Biochemist: A phenylalanine near the C terminus stands out in this site on our target, the ribosome maturation factor RimP from Bacillota.

The target sequence is: MSKSIAKQALEIAAGHAKKMNIEVLDAEYVKEGNERYLRVYLYKPEGISVDDCEFVHKAIDKEIDDLDIRESYYLEVSSPGYDKNLRTEREFEIYMNSEVEVSLYKAMDNQKKFTGTLKDRDSENTTLLINDSLKIFDNKNIAKITRAFKL

The starting 91-residue minibinder is: QKKNFIYRWRLRPAEDVPPKPVNPKKAVDRSALSAPERLAARLVEKSLGGAKNVRIVGVEQVGEHTFNVTLADADGKKTQVFQVEFRVLER

Structural biologist: All structures and mutation effects here are inferred from predictions, not measured. Each trial mutates the best binder so far, which I call the template.

Biochemist: Any predicted binding penalty from N4P/F5I/Q80K/L89I?

Structural biologist: None, and no bonus either, so the template stays. In the binder's first strand, P4 rests against target H57 and L75, while I5 and Y7 gain backbone hydrogen bonds to target L75 and V77. In its fourth strand, I89 loses target E54 and K80 remains peripheral.

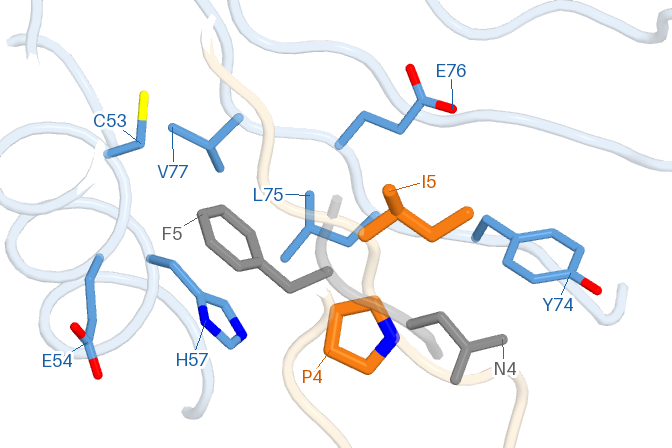
F5I and N4P near target H57, Y74 and L75, with old side chains gray, new ones orange and target residues blue. Only one of the repeated predictions is pictured each time, with dashes for its possible hydrogen bonds; the text goes by what most predictions agree on, which may be fewer bonds.

Biochemist: Does F5I/R87K reduce predicted binding?

Structural biologist: No, it increases it, and this becomes the template. Binder F5 only grazed the target; I5 packs against target Y74 and pairs backbones with L75 and V77, plausibly because isoleucine favors strands. Binder K87 keeps the salt bridge to target E54 but drops D51. Neither mutation earns sole credit.

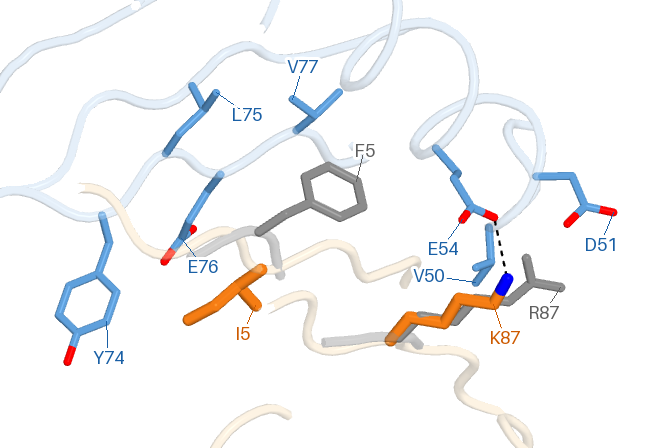
F5I and R87K with target D51, E54, Y74, L75 and V77.

Biochemist: Should I expect K46R/F82Y to leave binding intact, or change it?

Structural biologist: Expect it intact, and the template unchanged. On the binder's helix, R46 trades a salt bridge with target D83 for one with E76, still near the like-charged target R39. Binder Y82 keeps that distinctive target phenylalanine, F149, but loses L151.

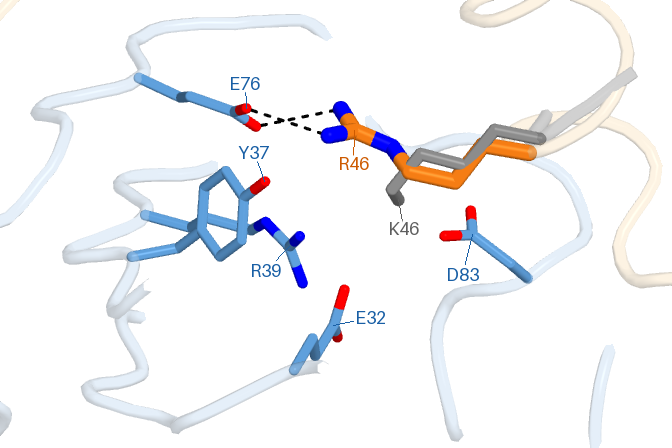
K46R with target R39, E76 and D83.

Biochemist: Does K2Y/A72F/D73Y/K87R show enhanced predicted affinity over the template?

Structural biologist: No, greatly diminished. Binder Y2 hydrogen-bonds to target D61 but cannot replace lysine's salt bridges to D61 and D65. In the binder's third strand, Y73 meets target L151 and F72 finds no stable partner, while binder V54 and L71 lose target F149. Binder R87 regains target D51, but losses at either patch may outweigh that.

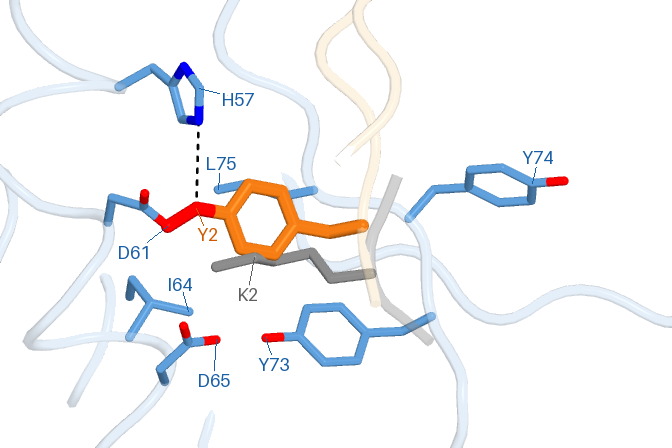
K2Y with target D61, D65, Y73 and L75.

Biochemist: Is Y7E/L48F/F86Y/L89A modelled as a stronger binder than the template, or a weaker one?

Structural biologist: A weaker one. Binder E7 pairs with the backbone of target V77 but brings negative charge close to E76, a possible repulsion. Binder F48 adds contact with target Y82, while binder positions 86 and 89 stay marginal.

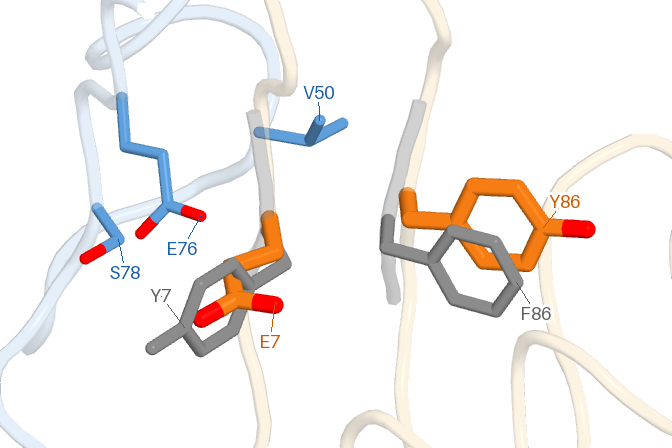
Y7E and F86Y with target V50, E76 and S78.

Biochemist: What does V54T/E85Q do to binding?

Structural biologist: It weakens predicted binding. In the binder's second strand, T54 contacts target L151 instead of F149; its hydroxyl may suit that ring less than valine's methyl does. Binder Q85 keeps target V50, but binder K2 loses its bonds to target D61, so the cause may lie elsewhere.

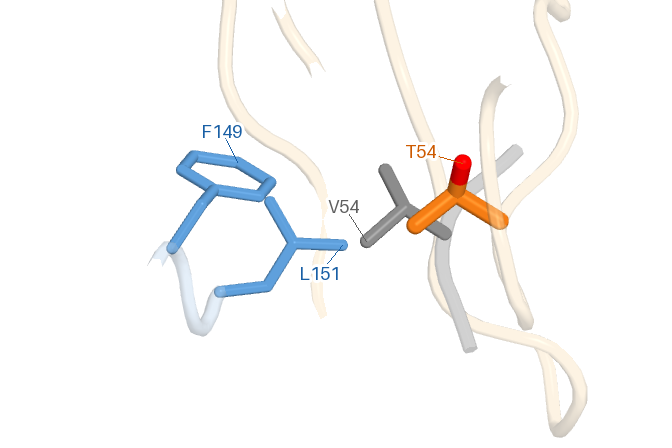
V54T with target F149 and L151.

Biochemist: Any binding penalty from L48E/D73T?

Structural biologist: Yes, a large predicted penalty. Binder E48 still lies against target F149, putting a carboxylate where leucine offered hydrocarbon, and binder V54 loses that ring. I suspect charge spoils this hydrophobic cluster, despite binder T73 settling against target L151.

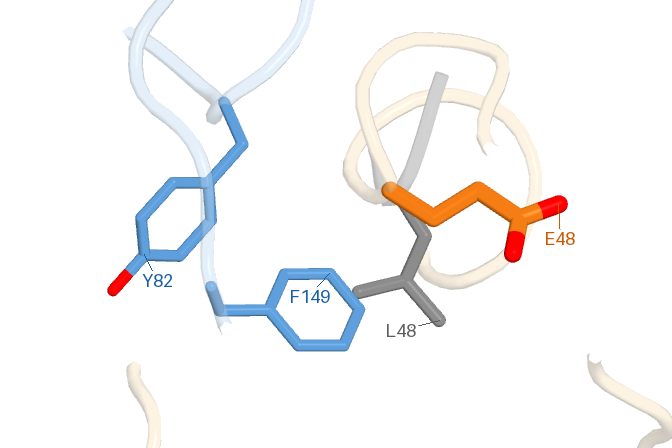
L48E with target Y82 and F149.

Biochemist: Does K3F/Y7S reduce binding?

Structural biologist: No, predicted binding holds, and the template stays. Binder F3 keeps target Y74 but loses lysine's backbone pairing, while binder S7 exchanges packing on target S78 for backbone pairing with V77. Gains and losses may cancel.

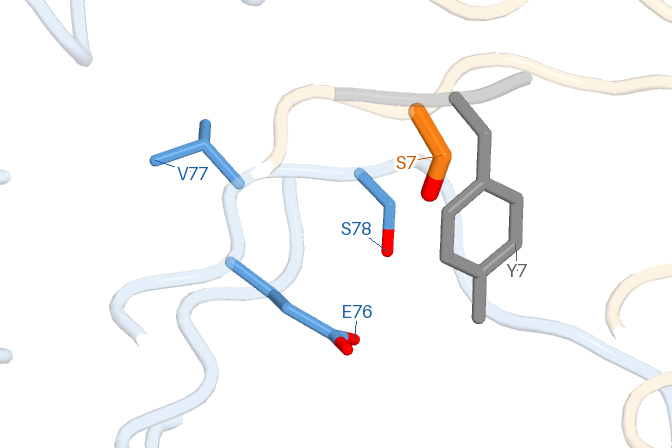
Y7S with target E76, V77 and S78.

Biochemist: Should I expect N4A/R8F/W9P/F82Y to leave binding intact, or change it?

Structural biologist: Expect a change for the better, making this the new template. Binder A4 leaves target H57 to pair with L75, and binder F8 pairs with target V77 and S79. Binder P9 takes over target I48, S49 and V50 from the old R8 and adds C53; its compact ring plausibly suits this largely nonpolar patch. Binder Y82 retains target F149. The first strand seems to realign, though no mutation is isolated.

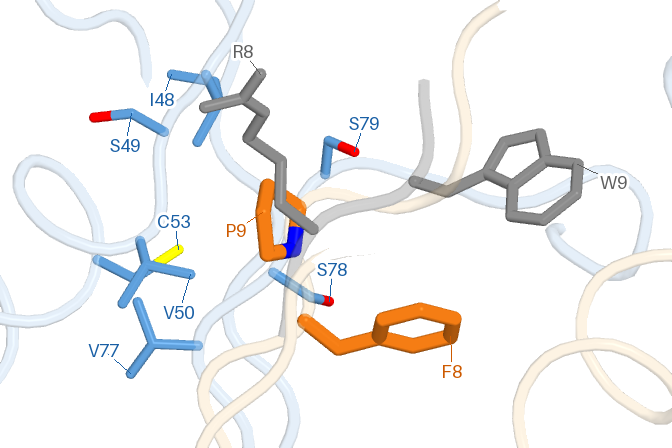
W9P and R8F near target I48, V50, V77 and S79, with the old binder laid onto the new pose.

Biochemist: Does K3I/I6T/F8M/K46E show enhanced predicted affinity over that template?

Structural biologist: No, sharply diminished, and the pose moves. Binder I3 loses the salt bridge to target E35, and binder T6 and M8 abandon their backbone pairing. Binder E46 reverses a charge that bridged target E32 and D83. Both strand pairing and electrostatics probably suffer.

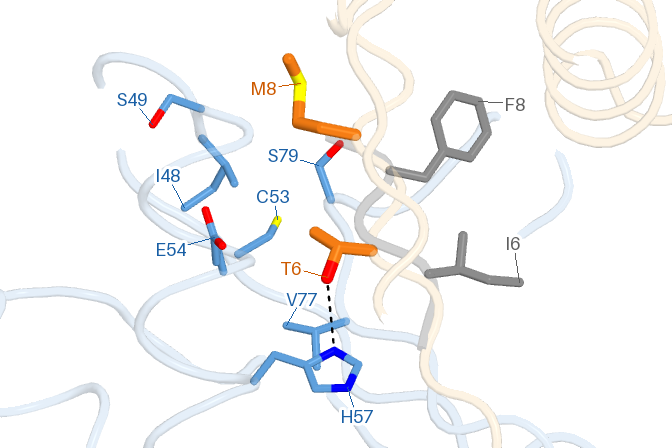
I6T and F8M with target I48, S49, C53 and V77.

Biochemist: Which better describes Q1L/K3E/F8V/A72L in the predictions, stronger or weaker?

Structural biologist: Much weaker. Binder L1 loses backbone bonds to target I69 and Y73, and binder E3 cannot bridge to target E35. As the binder repositions, its V8 leaves target V77 and S79 for I48, S49 and V50. Binder L72, like the alanine, hardly reaches the target.

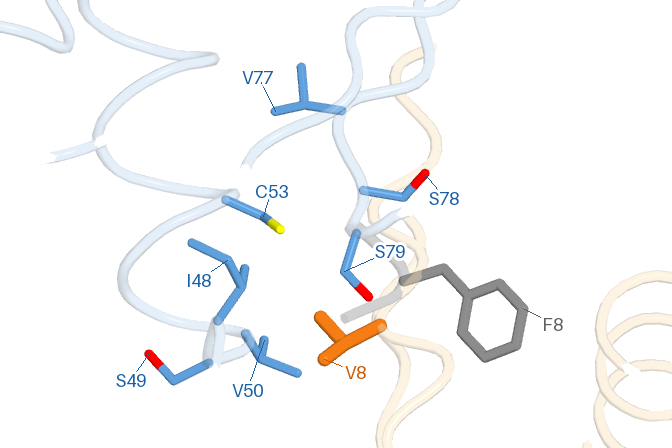
F8V with target I48, V50, V77 and S79.

Biochemist: What does K46L/Q80E do to binding?

Structural biologist: It weakens computed binding. Binder L46 forfeits the salt bridges to target E32 and D83, while binder E80 gains packing against target L151. With arginine tolerated at binder position 46 and the glutamate variant faring badly, I infer that positive charge helps there, despite target R39 nearby.

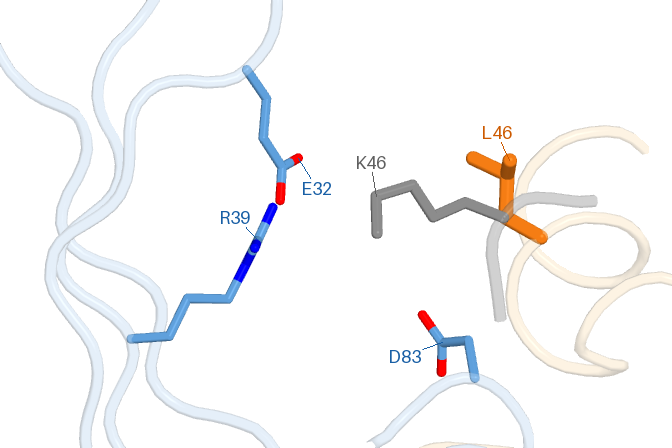
K46L with target E32, R39 and D83.

Biochemist: Any binding penalty from Q1Y/L11K?

Structural biologist: Yes, a predicted penalty. Binder Y1 leans on target Y74 instead of pairing with I69 and Y73, and binder K11 loses leucine's faint contact with target F149. The pose changes and binder K3 loses target E35, suggesting the terminus helps position the strand.

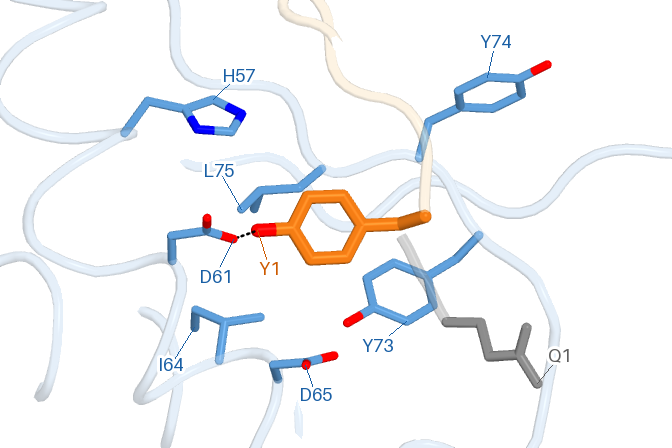
Q1Y near target Y73 and Y74, with the old binder laid onto the new pose.

Biochemist: Does I6V/Y7W/P9I/Y82F reduce predicted binding?

Structural biologist: Yes, it does. Two binder neighbors roughly swap roles: V6 leaves the target strand for helix residues C53 and H57, while W7 leaves that helix for target E76 and V77. Binder I9 keeps the backbone bond to target S79 but lacks proline's packing. Binder F82 regains target L151, apparently without compensating.

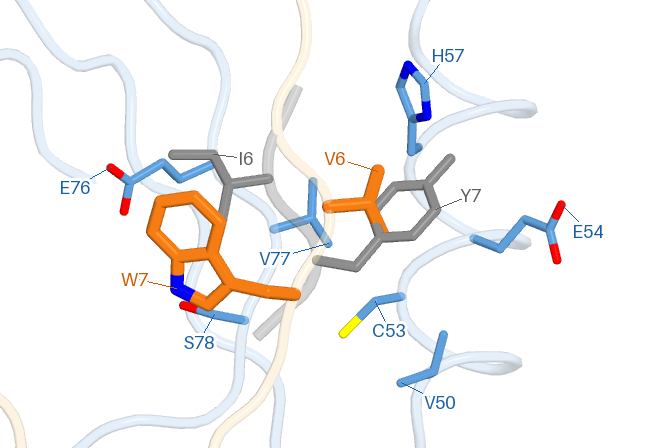
Y7W and I6V with target C53, H57, E76 and V77.

Biochemist: Should I expect P9W/Y82V to preserve binding, or change it?

Structural biologist: Expect a change for the worse. The binder shifts, and its W9 touches target G81 instead of the patch around V50. Binder V82 loses target F149, perhaps being too short to reach. Either loss could be responsible.

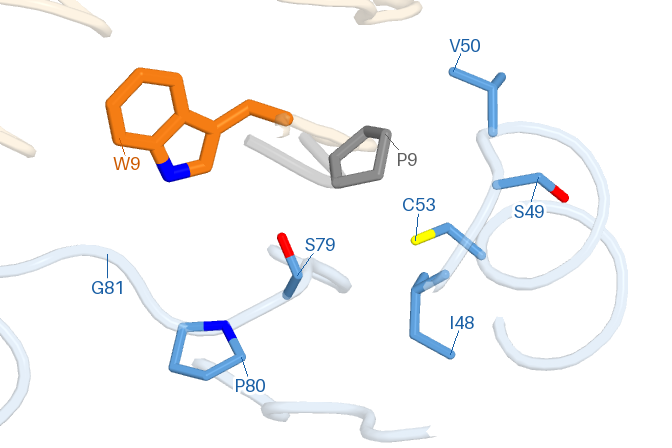
P9W with target I48, V50, S79 and G81.

Biochemist: Does A4P/Y7R/G49W/E85T show enhanced predicted affinity?

Structural biologist: No, greatly diminished. No reliable pose emerges, so new contacts cannot explain it. In the template, A4 pairs with target L75, Y7 and E85 lie against target V50, and G49 skims target Y82 and D83. Proline's missing amide hydrogen or tryptophan's bulk might interfere, but that is conjecture.

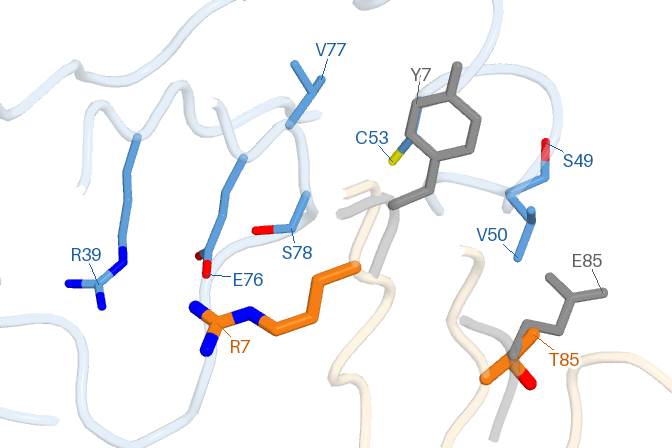
Y7R and E85T with target V50, C53 and E76.

Biochemist: Which design is best overall?

Structural biologist: The one carrying F5I/R87K and N4A/R8F/W9P/F82Y. It is predicted to bind far better than the start, with a confidently modelled interface.

Its sequence is: QKKAIIYFPRLRPAEDVPPKPVNPKKAVDRSALSAPERLAARLVEKSLGGAKNVRIVGVEQVGEHTFNVTLADADGKKTQVYQVEFKVLER

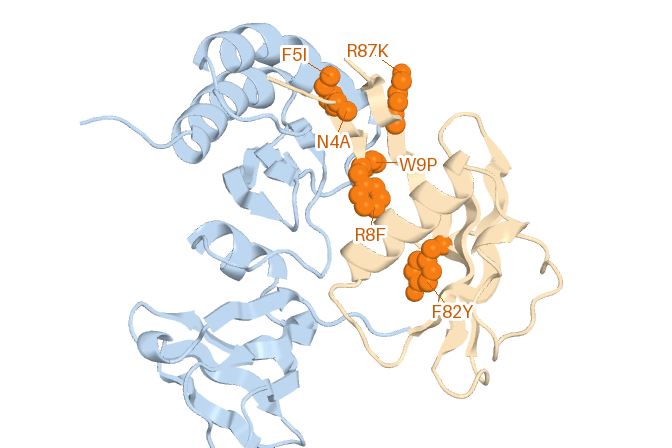
The whole final complex, with the target pale blue, the binder pale orange and side chains that differ from the start as orange spheres.

Biochemist: So what does this target want from a binder?

Structural biologist: The predictions favor binder residues 1 to 9 running alongside target Y73 to S79, held by backbone hydrogen bonds. The best arrangement has a small A4, strand-forming I5 and I6, an aromatic Y7 against the target helix, F8 pairing through its backbone, and a compact P9 beside target V50.

They also favor positive side chains at binder position 2 for target D61 and D65, position 3 for target E35, and position 46 for target E32 and D83. Around target F149 they prefer nonpolar or aromatic groups, supplied by binder L48, V54, L71 and Y82.

They generally disfavor removing those positive charges, putting polar or charged groups at binder positions 48 and 54, and disturbing the final strand alignment. Since the mutations always come in groups, each single-position preference remains an inference.